# A helical minibinder against a Burkholderiales NUDIX hydrolase

The starting design is a 92-residue minibinder that lays its third helix across a NUDIX hydrolase from Burkholderiales, with its first helix supporting one side. The target sequence may represent a single domain. All structures and binding effects here are computed predictions, with no experimental measurement behind them.

Target: MMDRKRTDLVGVDGCKGGWYAVRQDARTGAIETRICGSFAALLAWAPPPAIVAVDMPIGLSSTGYRACDAEARKLLKWPRSASVFPTPVRHTLEARDYQQACALNRVATGNGISQQAFNILRKIAEVDMALREEPRDASRVFEVHPELAFMQLQFEQEGGAAAGLVEGKAKAAGHAKRKALLAPVFGAALQTALDQRLARHVRKDDVLDAFAVLWSARRIATDSAVRLPAEDARDSARLPMVIRY

Starting binder: DDDDDLDEEFEDDEEAWRYLNRRMERFMRRLRRSGRRSPRDIRRARRELKRLLRRLFRRIFPRNLDPNRAEFNFMLEDVDDVFDELLRAARR

Modelled complex:
């Protein structure tokens, strides 16, 4: 009998070197890590992964803000809600510089964009172009937010009311908490990835975030991930504006 | 007065946002310790916090006020959500 249902899963986070990817072999559970210089190269990683979860906006509004971002903020609650930046509108992808990006966003929303949002705009554009050029890829690539994944991990392991982690990831306690939530799931593979990372290209936070994103990919593969919003919302290019976790 | 302590120069928006969140955390801790539990006290505290955060925002982000306004408005929505939960608890 042919097992055509094997689905390798990838969790992806942006990094200085491009895209940090954590791949799970569907049969063995073995973990392989890679830095891909482009999102297109990541999608072409042979054999092509069946599910790619990425910490990057997919689908961009033409006016106003995405509902998925607002819903993510409401679920995370303060202080973790601050990790969900307002996603720039589609027209900002044409901006030549920060001032123009702010001006274009202001026409569509009434507000400029933060420096942090502008700094990731090239990566947003890279994902957007890859999915528009190959629409078949849009059905296997999913937007995931690592803090929502950590919220769900904490809820499943500790119970209580679901809310974002109190601890920020920039502090030692926040790093330790996130690692502790991932360790039961990934075991030695997590520590190996942390120990072997190319520090000039990948931060420890990038590793933890990519593993959290991979955990959400597992939930997508088993049809147990939560969708934000529950109803489909699509942008002008027919890309879904949906976060899963 | 908390305004007298604000003589720091922030190199980037990320530092400024961390400071603003720390000030909200400090306010919330002081509120919890204060024993102010009535709905009237909670509503007054919400107005006090919003007034503080607006004042700090304008002083911290003079160069980039417009680009950061959306995120600041979301922070004010977070304040409302937190205080709505406190109000619900106080009415029980």
């Amino acid at each position: 009998m042919m097992d055509r249902k094997r689905t390798d899963l990838v969790g992806v986070d942006g990094c200085k070197g491009g895209w940090y990817a954590v791949r799970q072999d569907a049969r063995t559970g073995a973990i392989e890590t890679r830095i891909c210089g482009s999102f297109a190269a990541l999608l072409a990683w042979a054999p092509p992964p069946a599910i790619v979860a990425v910490d990057m906006p997919i689908g961009l509004s033409s006016t106003g803000y995405r509902a998925c971002d607002a819903e993510a903020r409401k679920l995370l609650k303060w202080p973790r809600s601050a990790s969900v930046f307002p996603t720039p509108v589609r027209h900002t992808l044409e901006a030549r510089d920060y001032q123009q990006a702010c001006a274009l966003n202001r026409v569509a929303t009434g507000n400029g964009i933060s420096q942090q949002a502008f700094n990731i705009l090239r990566k947003i554009a890279e994902v957007d172009m890859a999915l528009r050029e190959e629409p078949r890829d849009a059905s296997r690539v999913f937007e995931v937010h690592p803090e929502l994944a950590f919220m769900q991990l904490q809820f499943e392991q500790e119970g209580g009311a679901a809310a974002g982690l109190v601890e920020g990831k920039a502090k030692a306690a926040g790093h330790a908490k996130r690692k502790a939530l991932l360790a039961p799931v990934f075991g030695a593979a997590l520590q190996t990835a942390l120990d072997q990372r190319l520090a000039r290209h990948v931060r420890k936070d990038d590793v933890l975030d990519a593993f959290a994103v991979l955990w959400s990919a597992r939930r997508i593969a088993t049809d147990s991930a939560v969708r934000l919003p529950a109803e489909d919302a699509r942008d002008s290019a027919r890309l879904p504006m949906v976060i899963r976790y | 007065d908390d305004d007298d302590d604000l003589d720091e120069e922030f190199e980037d928006d990320e530092e400024a946002w961390r400071y603003l969140n720390r000030r909200m955390e400090r306010f919330m801790r002081r509120l919890r310790r204060s024993g102010r539990r009535s709905p009237r006290d909670i509503r007054r505290a919400r107005r006090e916090l919003k007034r503080l955060l607006r004042r700090l925002f304008r002083r911290i982000f003079p160069r980039n006020l417009d680009p950061n306004r959306a995120e600041f408005n979301f922070m004010l929505e977070d304040v409302d959500d937190v205080f709505d939960e406190l109000l619900r608890a106080a009415r029980r």

Binder helix 1 meets the target's Trp78 through Asn21, Met24, Glu25 and Met28. Helix 3 begins near the target's Tyr98, Arg106 and Ser114, crosses its Pro86, and continues past its Lys74 and Lys77. Each step makes one or more replacements in the template, meaning the best design so far, and is compared with it.

## Helix 1 and the middle of helix 3

The run opens with Met24→Val, at a binder residue lying against the target's Trp78. The variant is inferior by the score. Valine still touches the indole, but binder Asp78 loses its contact with that ring. A short, branched side chain probably fills this space less well than flexible methionine.

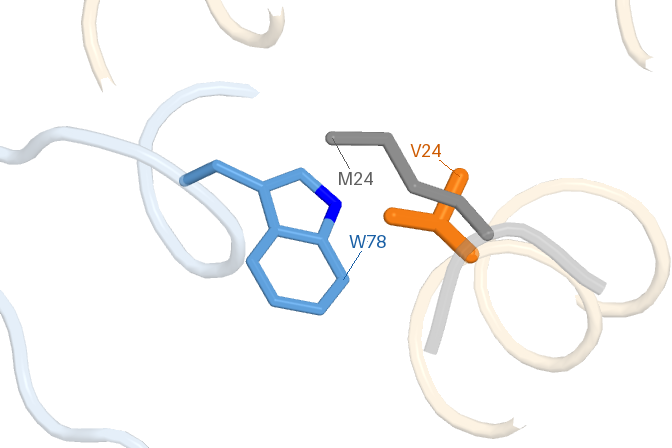
Met24→Val beside the target's Trp78, with the old side chain gray, the new one orange and target residues blue. Only one of the repeated predictions is pictured each time, with dashes for its possible hydrogen bonds; the description keeps to bonds found in a majority of the models.

Next comes Glu14→Ala/Glu25→Pro/Glu71→Met. Glu14 grazes the target's Gln116, Glu25 rests on its Trp78, and Glu71 contacts its Pro86 and hydrogen-bonds to its Ser114. By the score this is far inferior, and the binder cannot be placed reliably. Proline within helix 1 is a natural suspect, since it cannot donate a helical hydrogen bond, but the three effects are inseparable.

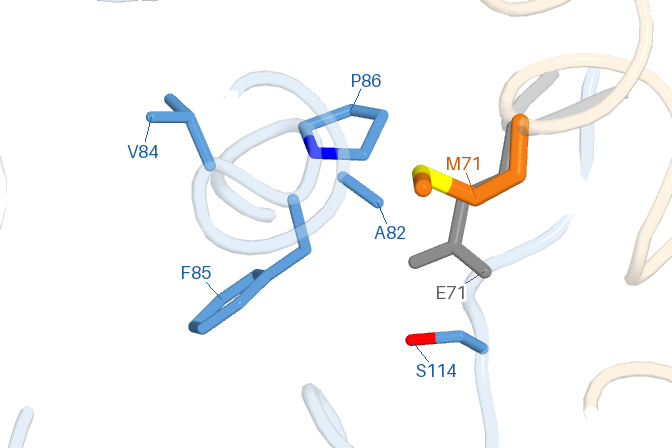
Glu71→Met with the target's Ala82, Val84, Phe85, Pro86 and Ser114.

Phe74→Trp enlarges the binder ring that sits against the target's Arg73 and Pro86. The result is superior by the score and becomes the template. Tryptophan keeps both partners, reaches the target's Asp69 and Phe85, and makes a backbone hydrogen bond to its Arg73. Binder Val82 also meets the target's Trp78, while binder Asn21 loses its hydrogen bond there. The broader ring seems to cover this largely nonpolar patch more fully.

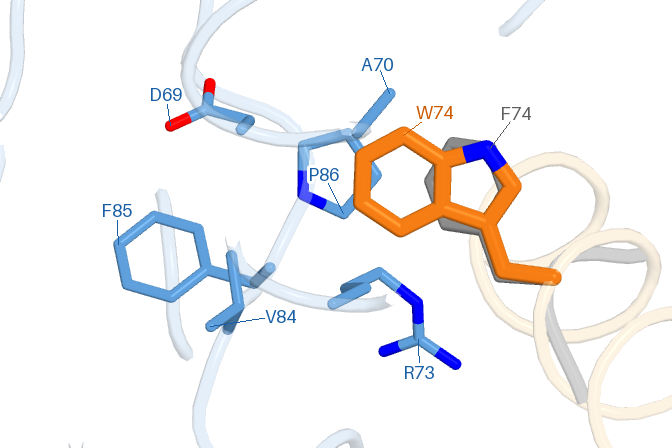
Phe74→Trp among the target's Asp69, Arg73, Val84, Phe85 and Pro86.

## The start of helix 3 and the Trp78 flank

Pro67→Gly removes a binder ring that touches the target's Cys102, at a residue whose backbone hydrogen-bonds to that of the target's Ser114. This proves superior by the score and joins Trp74 in the template. The backbone bond survives, the Cys102 contact goes, and binder Asn64 now touches and hydrogen-bonds to the target's Tyr98. Glycine may let this turn settle more comfortably against the target.

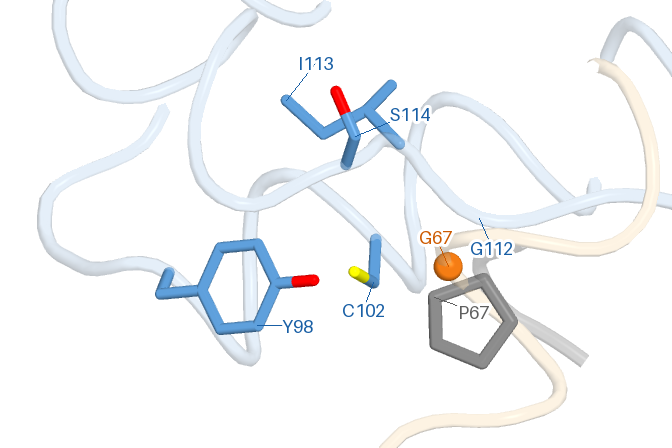
Pro67→Gly near the target's Tyr98, Cys102, Gly112, Ile113 and Ser114.

In Met24→Ile/Asp66→Thr/Glu71→His, the outgoing methionine touches the target's Trp78, the aspartate bonds to its Arg106 and Gly112, and the glutamate lies on its Phe85 and Pro86. The combination is inferior by the score. Ile24 retains its partner, Thr66 trades the Arg106 salt bridge for a hydrogen bond, and His71 adds a bond to the backbone of the target's Ala82. Binder Met28 leaves the target's Trp78, and binder Glu85 loses its salt bridge to the target's Lys77. Those losses may outweigh the gains, though no single replacement can be blamed.

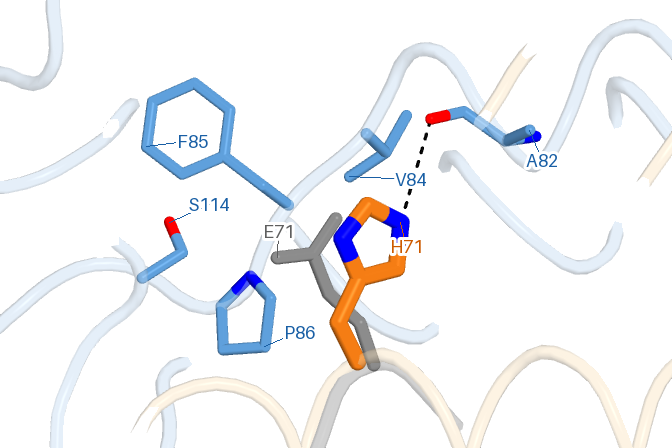
Glu71→His with the target's Ala82, Val84, Phe85, Pro86 and Ser114.

Met24→Arg puts a positive charge where methionine meets the target's Trp78. The score finds it far inferior. Arginine still contacts the ring, but the bridge from binder Glu85 to the target's Lys77 disappears. Taken with valine and isoleucine, this suggests that the position prefers a side chain both unbranched and nonpolar.

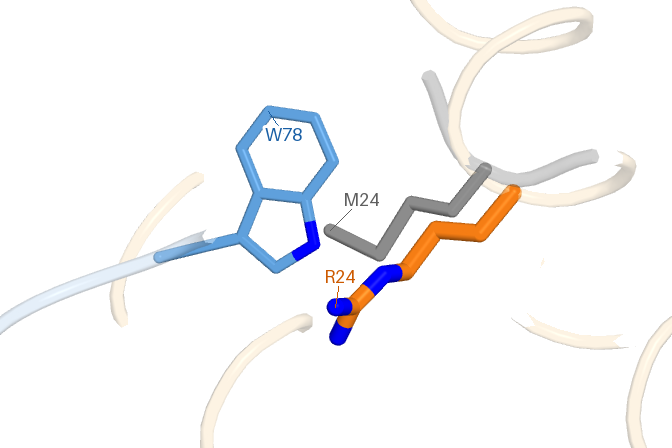
Arg replacing Met24 next to the target's Trp78.

Asp66→Asn/Glu71→Gln/Asp78→Asn turns three binder acids into amides. Asp66 pairs with the target's Arg106, and Glu71 covers its Phe85 and Pro86. Asp78 forms a salt bridge to its Arg73, touches its Trp78 and hydrogen-bonds to its Ser81. This step is far inferior by the score. Gln71 keeps its contacts, but Asn66 holds only a backbone bond to the target's Gly112, and Asn78 only the Ser81 bond. Shedding negative charge against a basic surface is a plausible cause, even though binder Glu77 picks up the target's Arg73.

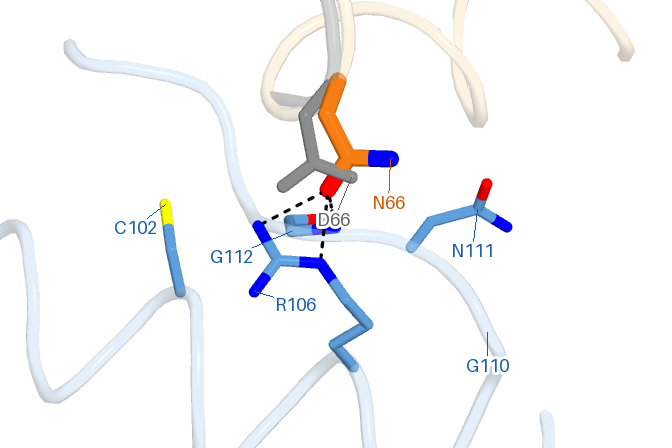
Asp66→Asn facing the target's Cys102, Arg106, Gly110, Asn111 and Gly112.

Asn64→Tyr changes the binder loop residue that touches and hydrogen-bonds to the target's Tyr98. The two designs are comparable by the score, so asparagine stays. Tyrosine keeps the contact without the hydrogen bond, suggesting that this bond is dispensable or that the ring compensates.

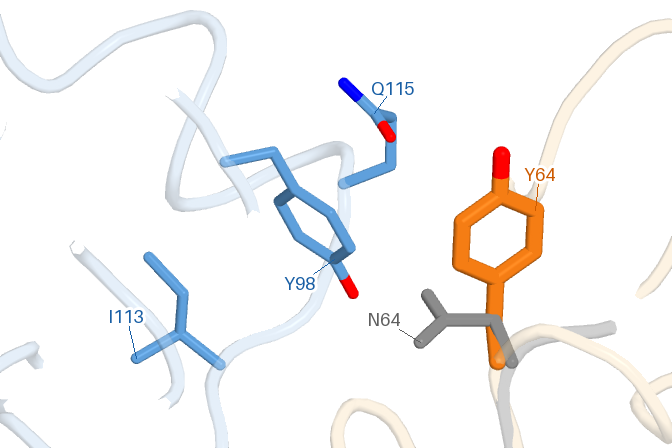
Asn64→Tyr beside the target's Tyr98, Ile113 and Gln115.

## Around the target's Arg73, Ser81 and Ala82

Glu71→Gln/Asp78→Glu/Val82→Ala follows. Glu71 lies over the target's Phe85 and Pro86, Asp78 engages its Arg73, Trp78 and Ser81, and Val82 also leans on its Trp78. By the score, the variant is inferior. Gln71 bonds to the backbone of the target's Ala82, and Glu78 preserves the Arg73 and Ser81 bonds. However, binder positions 28, 78 and 82 all lose the target's Trp78, and positions 71 and 74 lose its Phe85. Looser packing around these rings is the likely collective cost.

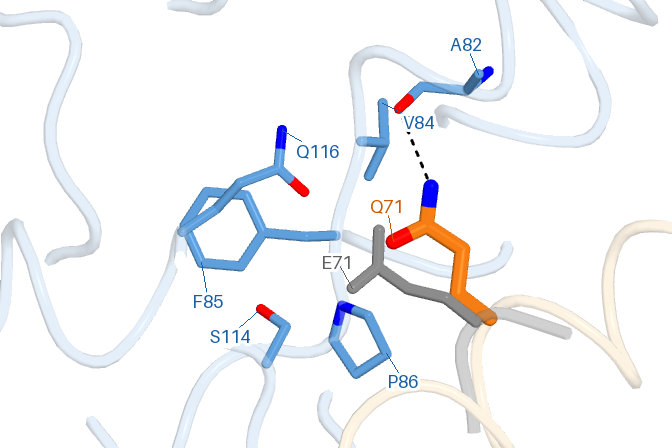
Glu71→Gln near the target's Ala82, Val84, Phe85, Pro86, Ser114 and Gln116.

Asn21→Tyr enlarges a binder residue that only brushes the target's Trp78 and Ala82. The score is essentially unchanged, and the template stands. Tyrosine makes firmer contact with Ala82, but that small surface apparently offers little reward.

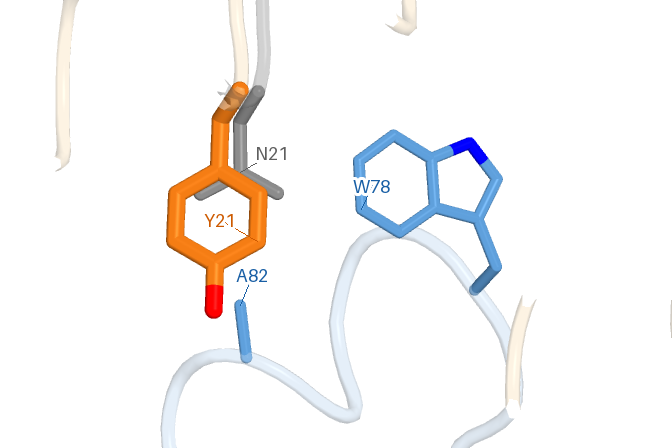
Asn21→Tyr with the target's Trp78 and Ala82.

Asp78→Glu, now alone, adds one methylene to the binder acid that meets the target's Arg73, Trp78 and Ser81. It comes out far inferior by the score. The salt bridge and Ser81 bond remain, yet binder positions 28 and 78 both lose the target's Trp78. Binder Trp74 also loses the target's Phe85 and its backbone bond to the target's Arg73. The longer acid probably keeps its polar partners by displacing the surrounding interface. The contacts do not explain why the preceding combination containing Glu78 suffers less.

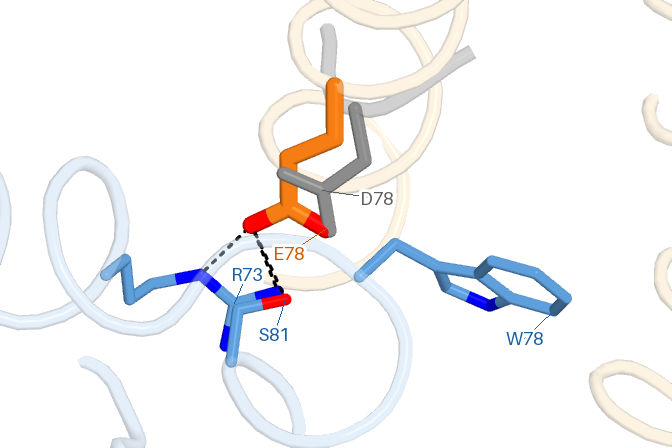
Asp78→Glu among the target's Arg73, Trp78 and Ser81.

## The edges and center of helix 3

Asn68→Glu alters a binder residue in glancing contact with the target's Ser114. This is level with the template by the score and is not retained. Glutamate lies against Ser114 and hydrogen-bonds to the backbone of the target's Gln115. Such a bond may do little more than replace one to water.

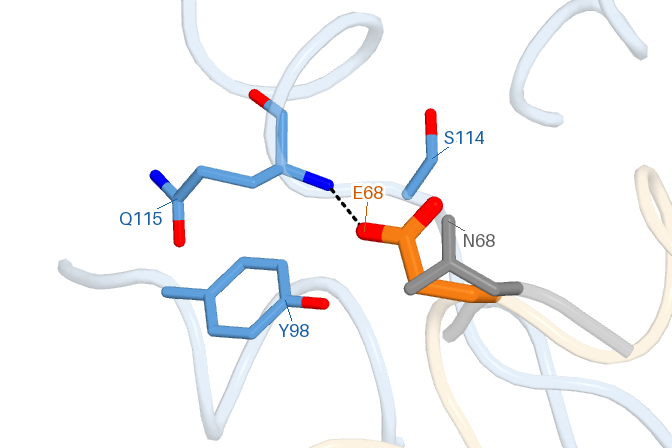
Asn68→Glu near the target's Tyr98, Ser114 and Gln115.

Glu77→Asp shortens a binder acid that just reaches the target's Lys74. The score shows no real difference, and glutamate stays. Aspartate has no persistent target partner, so the original contact probably contributes little.

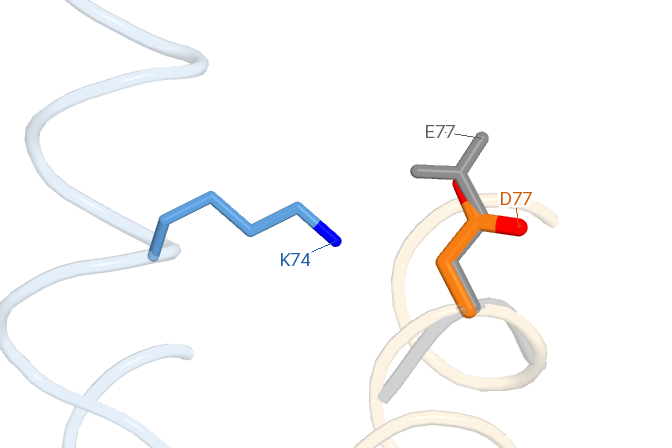
Glu77→Asp opposite the target's Lys74.

Glu71→Trp/Asp78→Asn/Glu85→Leu replaces the acid over the target's Phe85 and Pro86, the acid at its Arg73, Trp78 and Ser81, and the acid paired with its Lys77. The design is far inferior by the score. Trp71 adds contact and a hydrogen bond to the target's Ala82, but Asn78 keeps only Ser81, and Leu85 finds no lasting partner. Binder Met28 and Val82 also leave the target's Trp78. Added aromatic surface seems unable to offset the lost charge pairing and packing, though individual contributions remain unresolved.

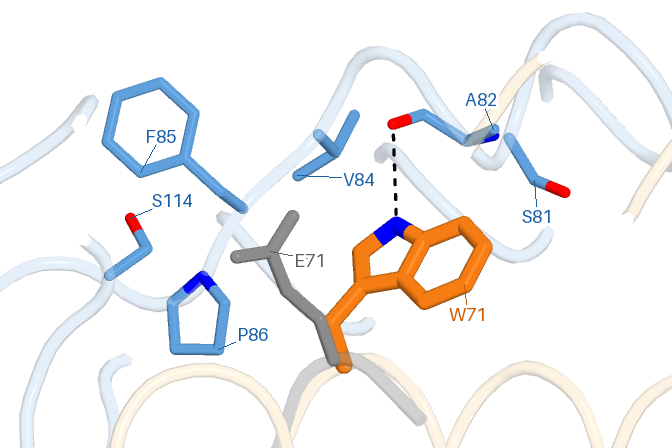
Glu71→Trp with the target's Ser81, Ala82, Val84, Phe85, Pro86 and Ser114.

Trp74→Val shrinks the binder residue that, in this template, spans the target's Tyr65, Arg73, Val84, Phe85 and Pro86. By the score it is far inferior. Valine reaches only Arg73, while binder Asp78 loses its salt bridge and binder Val82 slips off the target's Trp78. Tryptophan outranks both phenylalanine and valine, which suggests that a broad ring fills this site and positions its neighbors.

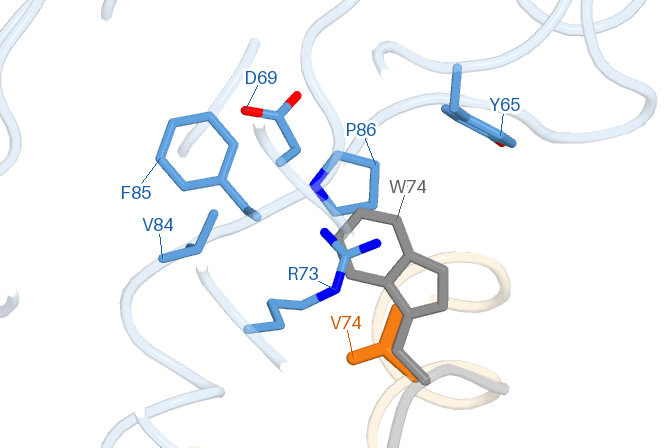
Trp74→Val among the target's Tyr65, Asp69, Arg73, Val84, Phe85 and Pro86.

Asp66→Gly strips away a binder side chain that bonds to the target's Arg106 and the backbone of its Gly112. The variant is on a par with the template by the score, and aspartate remains. Only the backbone-to-backbone bond with Gly112 persists. The salt bridge thus appears dispensable, making its loss a weak explanation for the earlier Thr66 and Asn66 combinations.

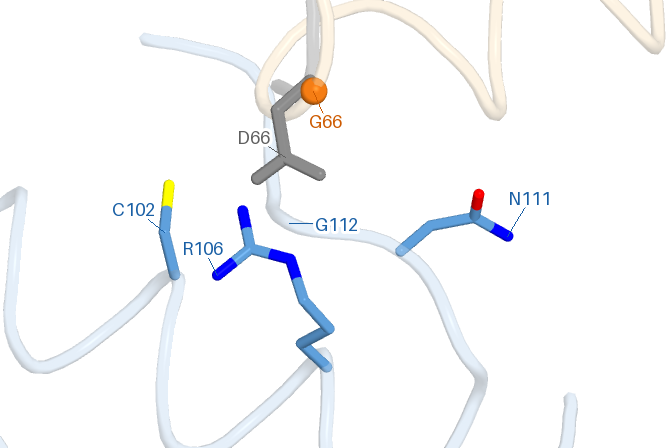
Asp66→Gly facing the target's Cys102, Arg106, Asn111 and Gly112.

## Helix 1 and the loop before helix 3

In Asn21→Arg/Met28→Leu/Pro62→Lys, the asparagine skims the target's Trp78 and Ala82, the methionine rests on its Trp78, and the proline has no regular target contact. This is superior by the score, and all three replacements are kept. Arg21 lies against both Trp78 and Ala82, Leu28 scarcely reaches Trp78, and Lys62 remains unengaged. Binder Met75 now meets the target's Trp78, and binder Glu77 forms a salt bridge with its Arg73. Arginine against an indole can make a favorable cation–π interaction, but the gain belongs to the three together.

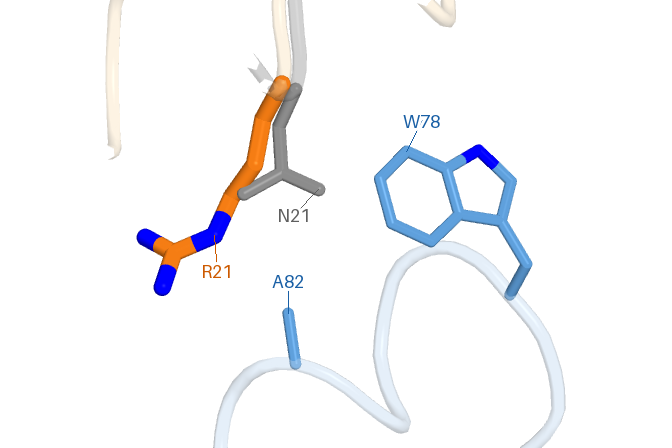
Asn21→Arg beside the target's Trp78 and Ala82.

## What this surface asks of a binder

The best design carries Asn21→Arg/Met28→Leu/Pro62→Lys/Pro67→Gly/Phe74→Trp. It is far superior to the start by the score, and its interface is predicted with confidence.

Final binder: DDDDDLDEEFEDDEEAWRYLRRRMERFLRRLRRSGRRSPRDIRRARRELKRLLRRLFRRIFKRNLDGNRAEFNWMLEDVDDVFDELLRAARR

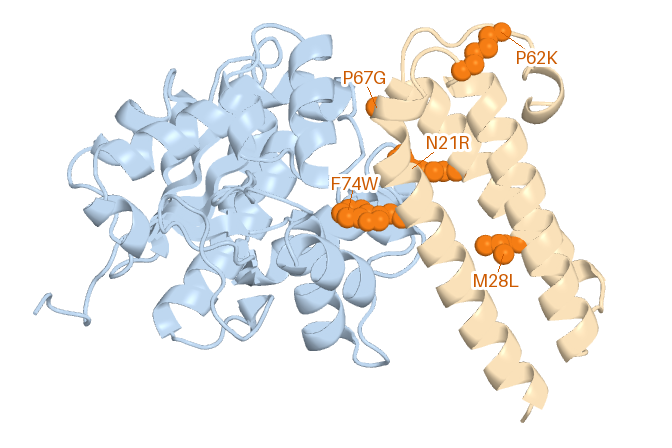
The final complex, with the target pale blue, the binder pale orange and side chains that differ from the start as orange spheres.

The predictions favor tryptophan at binder position 74, covering the target's Arg73, Val84, Phe85 and Pro86. Beside it they favor a short acid, Asp78, that reaches the target's Arg73 and Ser81 while staying against its Trp78. That target indole is best enclosed, here by binder Arg21, Met24, Glu25, Met75 and Val82, with methionine preferred among the residues tried at 24. At the start of helix 3, glycine is favored over proline at 67, and binder positions 66 and 67 make backbone bonds to the target's Gly112 and Ser114.

Binder acids at 77, 81 and 85 complement the target's Arg73, Lys74 and Lys77, although their individual worth is not established. Glu71 is likewise sensible to keep, but it is only ever replaced in combination. Positions 21, 64, 66, 68 and 77 each tolerate the single replacement tried. The predictions argue against a small residue at 74, a longer acid at 78, and valine or arginine at 24. Less directly, they discourage proline inside helix 1 and the removal of several acids at once from helix 3.